# Mutational analysis of a minibinder against a DUF721 domain-containing protein

The target was a DUF721 domain-containing protein from a Poribacteria bacterium, possibly represented by a single domain: MMQYKNTKKNLTEFQSAVVEVYRQQLAKYLPGVDILDAFATDGIIQVRLNDAAMRDFATGKRVVRLAIKVEDQFNVTLLPHVIPHEN

The starting design was an 83-residue minibinder: SIRTEYTVPLSDALTVIHPFLRAIDKNPGAEMKYDDKRRLLTLEFKGMELIYELDPDAPPPPNPYGYTKDNTEDFIEAALANN

The site combined a helical surface of the target with an adjoining strand. The helical part presented hydrophobic Met54, Phe57, Val64 and Ile68, along with Gly60 and charged Lys61, Arg65, Glu71 and Asp72. The strand supplied Leu79, Pro80 and His81. In the starting design, the binder's first helix lay across this surface, while its strand residues Met32, Tyr34 and Leu41 met target Phe57.

All structures and outcomes described here came from computational prediction and assessment of the interface, not from measurement. Each candidate was made from the best design so far, termed the template.

## 1. L14F, L21H and R22H

With L14F, L21H and R22H, the modelled interface deteriorated sharply. Binder Leu14 had sat among target Met54, Gly60, Val64 and Pro80, binder Leu21 had rested against the target helix, and binder Arg22 had formed salt bridges with target Glu71 and Asp72. No reliable pose emerged, so crowding at position 14 and lost charge pairing remained only possible explanations.

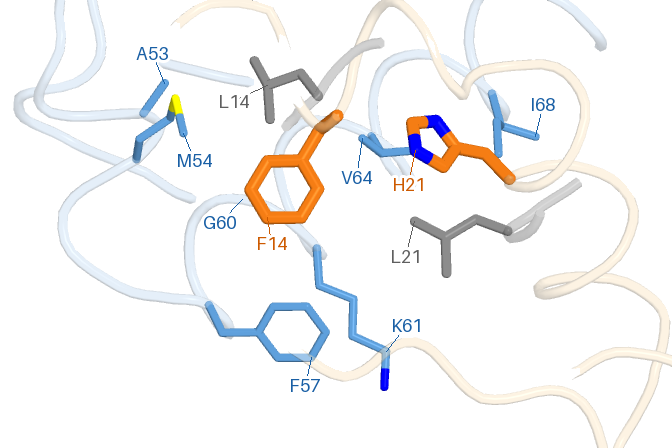
L14F and L21H near target Met54, Gly60, Val64 and Ile68, with old side chains in gray, new ones in orange and target residues in blue. Dashes in these pictures mark polar contacts in a single prediction; the text counts only contacts that most of the models share.

## 2. L14I and H18L

The modelled interface deteriorated under L14I and H18L. Binder Ile14 occupied much the same hydrophobic patch as leucine. Binder Leu18 still touched target Val64 and Ile68, but lacked the histidine's hydrogen bond to target Glu71 and its contact with target Leu79. Leaving that carboxylate without its partner may have been costly, although neither mutation was tested alone.

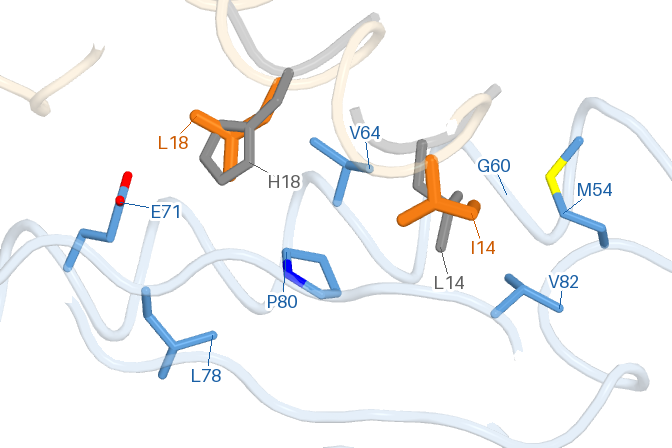
L14I and H18L beside target Met54, Val64, Glu71 and Pro80.

## 3. T4I, S11Y and A13M

Together, T4I, S11Y and A13M improved the modelled interface. Whereas binder Ser11 had only grazed the target, Tyr11 lay against target Met54 and Val82. Binder Met13 kept alanine's contact with target Met54 and also reached Phe57. Binder Leu10 gained contact with target Met54, binder Leu14 lost target Val82, and position 4 stayed outside the interface.

The larger side chains probably covered more of the nonpolar surface around target Met54, but their individual contributions were unresolved. This candidate became the template.

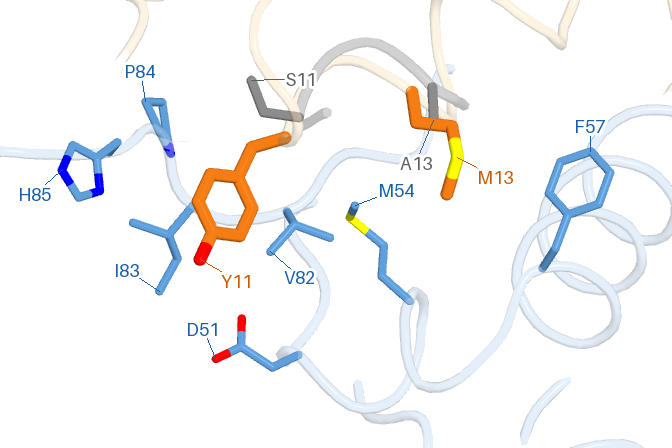
S11Y and A13M with target Met54, Phe57, Val82 and Pro84.

## 4. T15I, L41A and P62E

Combining T15I, L41A and P62E caused a large deterioration of the modelled interface. Binder Ile15 settled against target His81, which threonine had only brushed, and binder Glu62 formed a new salt bridge with target Lys8. However, shortening binder Leu41 removed its contact with target Phe57. Uncovering that aromatic ring may have outweighed the gains.

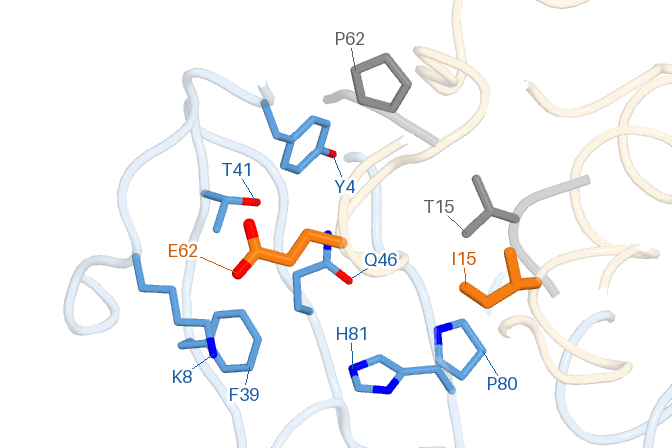
P62E and T15I near target Lys8, Phe39 and His81, with the old binder superposed on the new pose.

## 5. L14R, L21Q and K33I

The candidate carrying L14R, L21Q and K33I had a far poorer modelled interface. In a shifted pose, binder Arg14 touched target His81 in place of Met54, Gly60 and Val64. Binder Gln21 hydrogen-bonded to target Arg65 but gave up leucine's packing against target Lys61 and Val64, and binder Ile33 made no lasting contact. Placing charged and polar groups on a hydrophobic face was the likely cost.

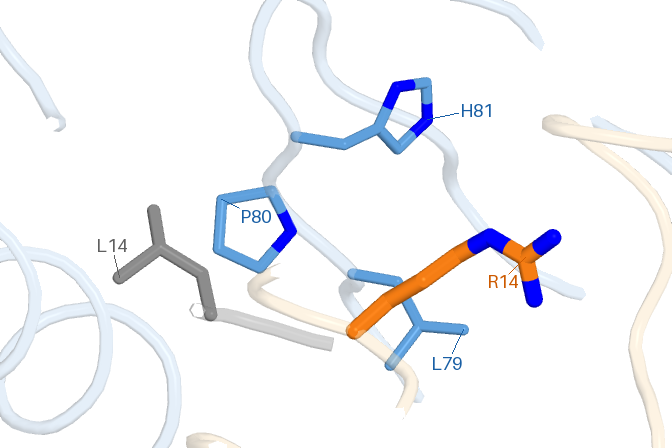
L14R beside target Leu79, Pro80 and His81, with the old binder superposed on the new pose.

## 6. L10F and A79V

After L10F and A79V, the modelled interface deteriorated. Binder Leu10 had rested on target Met54, whereas Phe10 scarcely reached it, and binder position 79 had no stable target contact in either form. The rigid ring perhaps fitted less well than leucine, though an indirect effect of the valine could not be excluded.

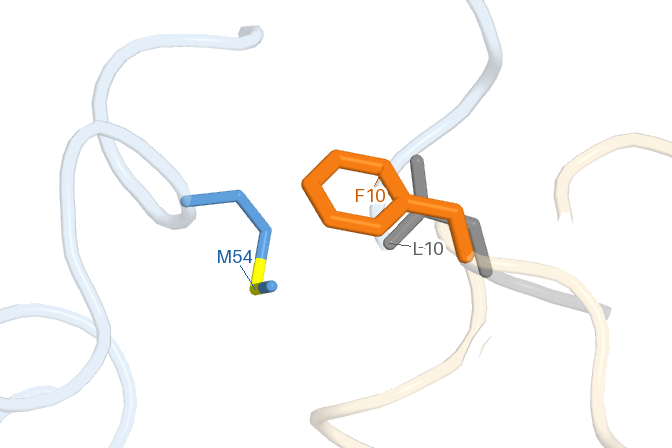
L10F beside target Met54.

## 7. Y11L, R22F and Y65L

Introducing Y11L, R22F and Y65L made the modelled interface deteriorate severely. The binder could not be placed with confidence, leaving its new contacts unknown. Phenylalanine could not have reproduced the salt bridges from binder Arg22 to target Glu71 and Asp72, which offered one explanation. The binder also lost the Tyr11 ring that had covered target Met54 and Val82, while its Tyr65 had no persistent contact in this template.

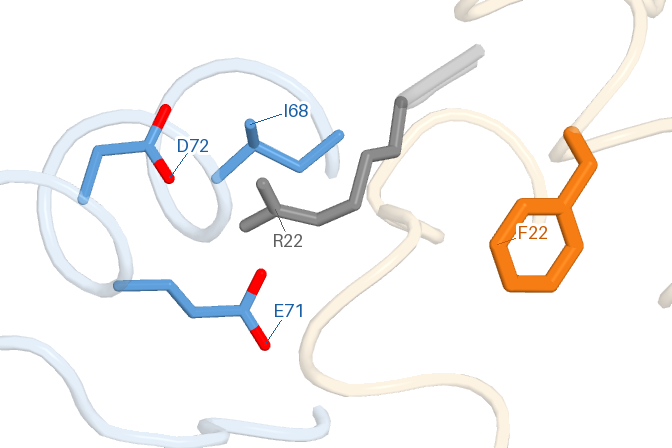
R22F near target Ile68, Glu71 and Asp72, with the candidate superposed on the template's pose.

## 8. L14Y and N63E

A large deterioration of the modelled interface followed L14Y and N63E. Binder Tyr14 kept leucine's contacts with target Gly60 and Val64, reached further neighbours, and hydrogen-bonded to the backbone of target Ala53 and Met54. Binder position 63, previously out of contact, merely skimmed target Tyr4. These contacts did not explain the result, although accommodating a bulky phenol may have carried a penalty.

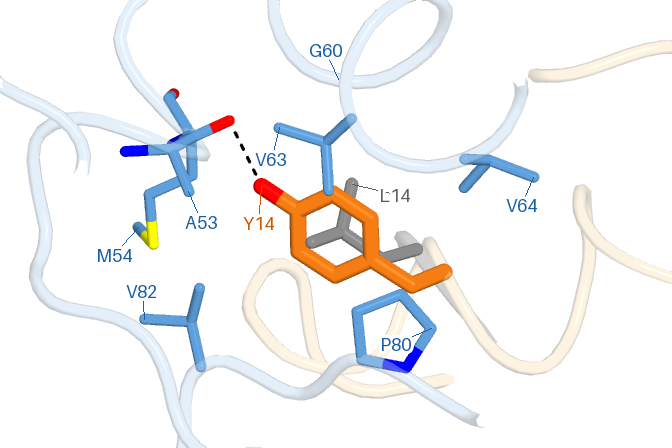
L14Y among target Ala53, Met54, Gly60, Val63 and Val64.

## 9. L21P and P56E

With L21P and P56E, the modelled interface deteriorated greatly. Binder Pro21 touched target Val64, Arg65 and Ile68, where leucine had met Lys61 and Val64, and binder His18 lost target Ile68. Binder position 56 remained away from the interface. Because proline lacks the amide hydrogen used in helical hydrogen bonds, it plausibly disturbed the binder's first helix.

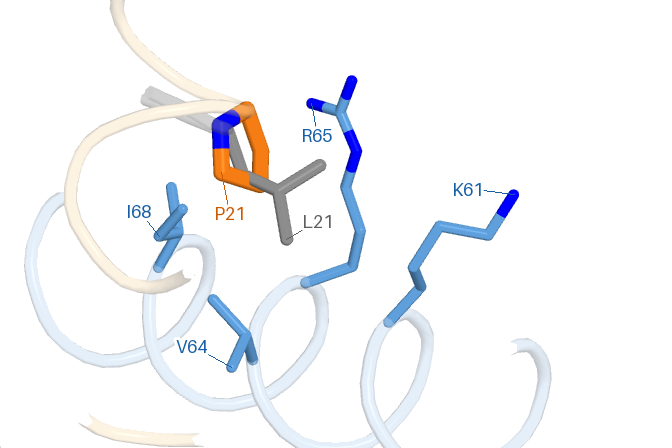
L21P opposite target Lys61, Val64, Arg65 and Ile68.

## 10. L14R and H18Y

Pairing L14R with H18Y left the modelled interface much worse, and no dependable pose was obtained. Arginine brought a charge to the position where binder Leu14 had met target Met54, Gly60 and Val64. Tyrosine replaced the smaller binder His18, which had hydrogen-bonded to target Glu71. Together with candidate 5, this suggested that arginine suited position 14 poorly.

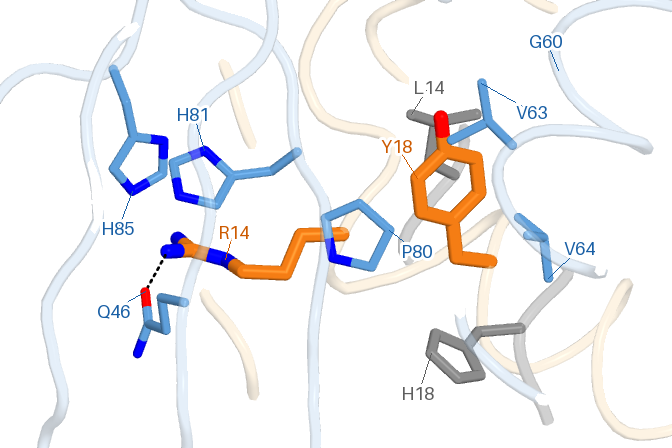
H18Y and L14R with target Gly60, Val63, Val64, Pro80 and His81.

## 11. Y11D, K33S and L41M

The modelled interface deteriorated with Y11D, K33S and L41M. Binder Asp11 lost tyrosine's packing against target Met54 and Val82, only brushing the target loop from Val82 to Pro84. Binder Met41 preserved the contact with target Phe57, which binder position 33 had hardly touched even as lysine. Reduced nonpolar coverage at position 11 was the most apparent possible cause.

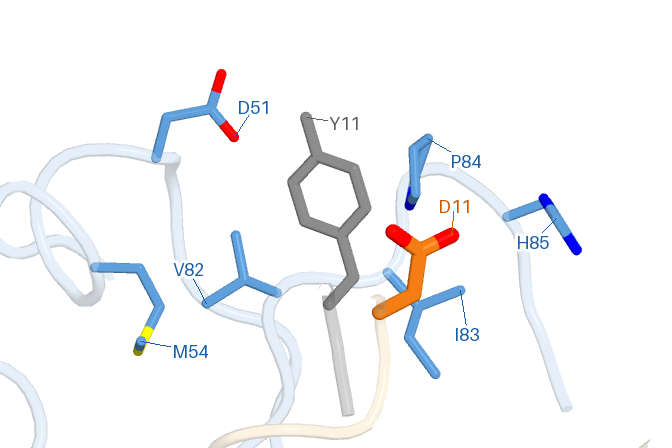
Y11D near target Met54, Val82, Ile83 and Pro84.

## 12. Y11R, T15I and L41A

Under Y11R, T15I and L41A, the modelled interface deteriorated steeply. Binder Arg11 left target Met54 and made only glancing contact with Val82, while binder Ile15 again met target His81. Binder Ala41 still touched target Phe57 this time, but a methyl group presumably covered less of the ring than leucine had. Thinner packing at both positions 11 and 41 could have contributed.

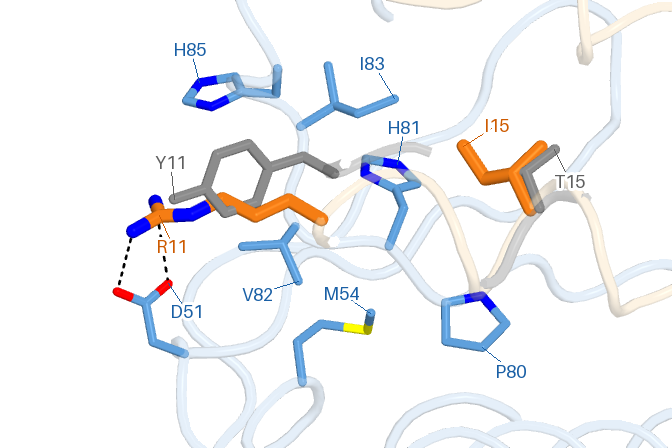
Y11R and T15I beside target Met54, Pro80, His81 and Val82.

## 13. T15I and P62E

With T15I and P62E, the modelled interface improved, and this candidate became the template. Binder Ile15 replaced threonine's marginal contact with nonpolar packing against target His81, while binder Glu62 had no stable partner. As the pose shifted, binder Leu14 gained target His81, binder Leu21 exchanged target Lys61 for Ile68, and binder Asp25 formed a salt bridge with target Arg65. Binder Tyr11 and Met13 lost target Val82 and Phe57, respectively.

The contacts pointed to T15I, without separating it from P62E. Candidate 4 differed from this one only by L41A, which isolated that truncation as strongly unfavourable in this background.

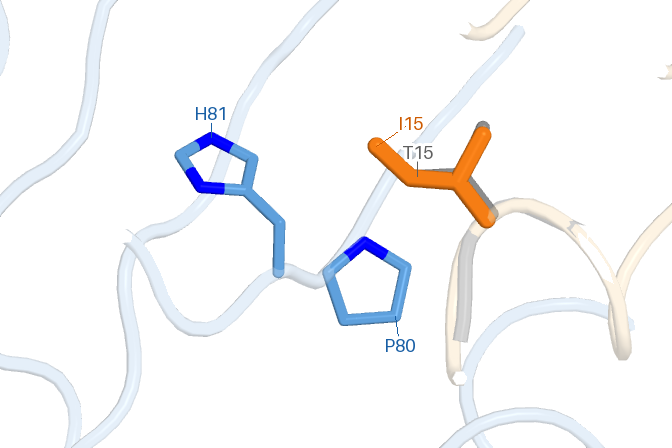
T15I beside target Pro80 and His81.

## 14. I17A, R22N and Y65E

The combination of I17A, R22N and Y65E produced a severe deterioration of the modelled interface. The pose moved, and binder Ala17 retained none of isoleucine's contacts with target Phe57, Gly60, Lys61 and Val64. Binder Asn22 lost the salt bridges to target Glu71 and Asp72. Binder Tyr65, which in this template lay on target Ile44, Thr77 and Leu79, gave way to a glutamate without lasting contacts. Any of these losses of packing or charge pairing could have mattered.

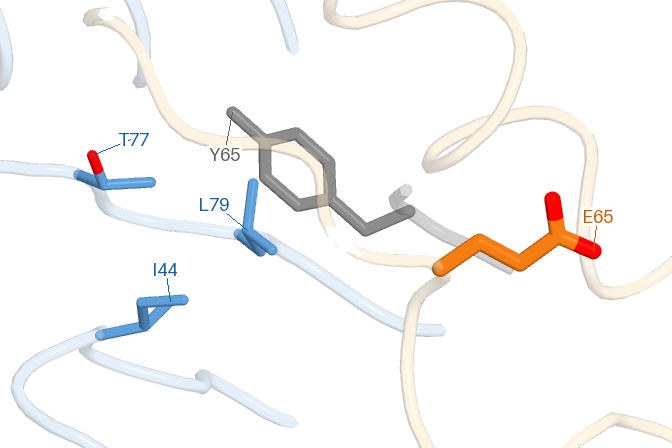
Y65E near target Ile44, Thr77 and Leu79.

## 15. L14Y, D25M and Y34E

Following L14Y, D25M and Y34E, the modelled interface deteriorated sharply. Binder Tyr14 again hydrogen-bonded to the backbone of target Ala53 and Met54. Binder Met25 traded the salt bridge with target Arg65 for packing against Ile68. Binder Glu34 kept contact with target Phe57 and paired with Lys61, but binder Ile17 and Met32 both lost that ring. The new polar interactions apparently failed to compensate for the disturbed packing and the lost salt bridge.

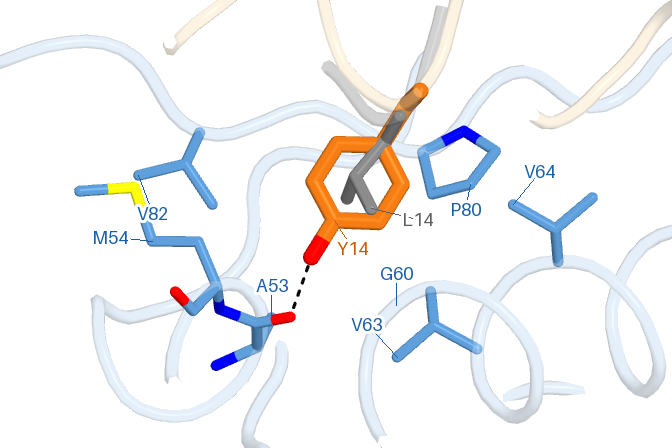
L14Y among target Ala53, Met54, Gly60, Val64 and Pro80.

## 16. L10A and L41F

With L10A and L41F, the modelled interface deteriorated greatly. Binder Ala10 no longer reached target Met54, while binder Phe41, like leucine, contacted target Phe57. The pose shifted and binder Leu21 lost target Ile68. Either reduced coverage of the methionine or extra bulk against the aromatic ring may have been responsible.

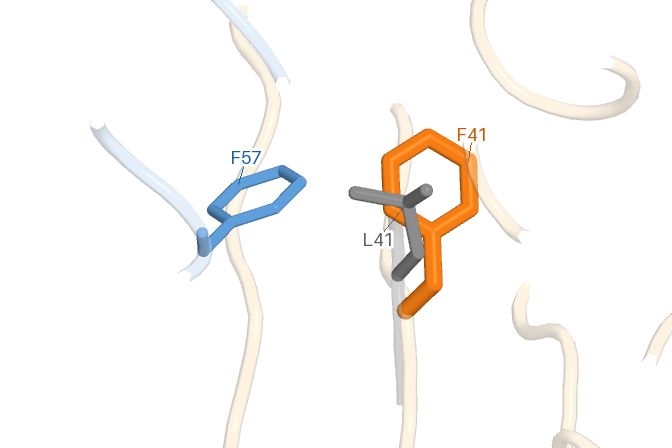
L41F beside target Phe57.

## The resulting design and the target's preferences

Candidate 13 was the best design overall, carrying T4I, S11Y, A13M, T15I and P62E: SIRIEYTVPLYDMLIVIHPFLRAIDKNPGAEMKYDDKRRLLTLEFKGMELIYELDPDAPPPENPYGYTKDNTEDFIEAALANN

Its modelled interface was greatly improved over the start and was predicted with confidence.

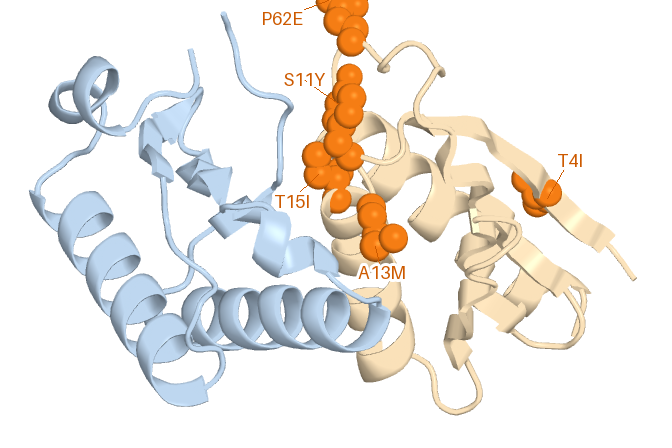
The whole final complex, with the target in pale blue, the binder in pale orange and side chains that differ from the start as orange spheres.

The predictions favoured an aliphatic face on the binder's first helix, with Leu14, Ile17 and Leu21 gathered around target Val64, and binder Ile15 against target His81. Complementary polar residues bordered this face: binder His18 hydrogen-bonded to target Glu71, binder Arg22 paired with target Glu71 and Asp72, and binder Asp25 paired with target Arg65.

Around this helix, the models preferred sizeable nonpolar or aromatic side chains. Binder Leu10 and Met13 covered target Met54, and binder Met32, Tyr34 and Leu41 surrounded target Phe57. Binder Tyr11 finished against target Pro84, and binder Tyr65 lay on target Ile44, Thr77 and Leu79.

The clearest change to avoid was alanine at binder position 41. The remaining evidence came from combined mutations and was less certain, but every candidate that replaced Leu14, His18, Leu21 or Arg22 of the binder fared worse. On that basis, the predictions favoured keeping charge, aromatic bulk and proline out of the helix's aliphatic face, while preserving its polar partners for target Glu71 and Asp72.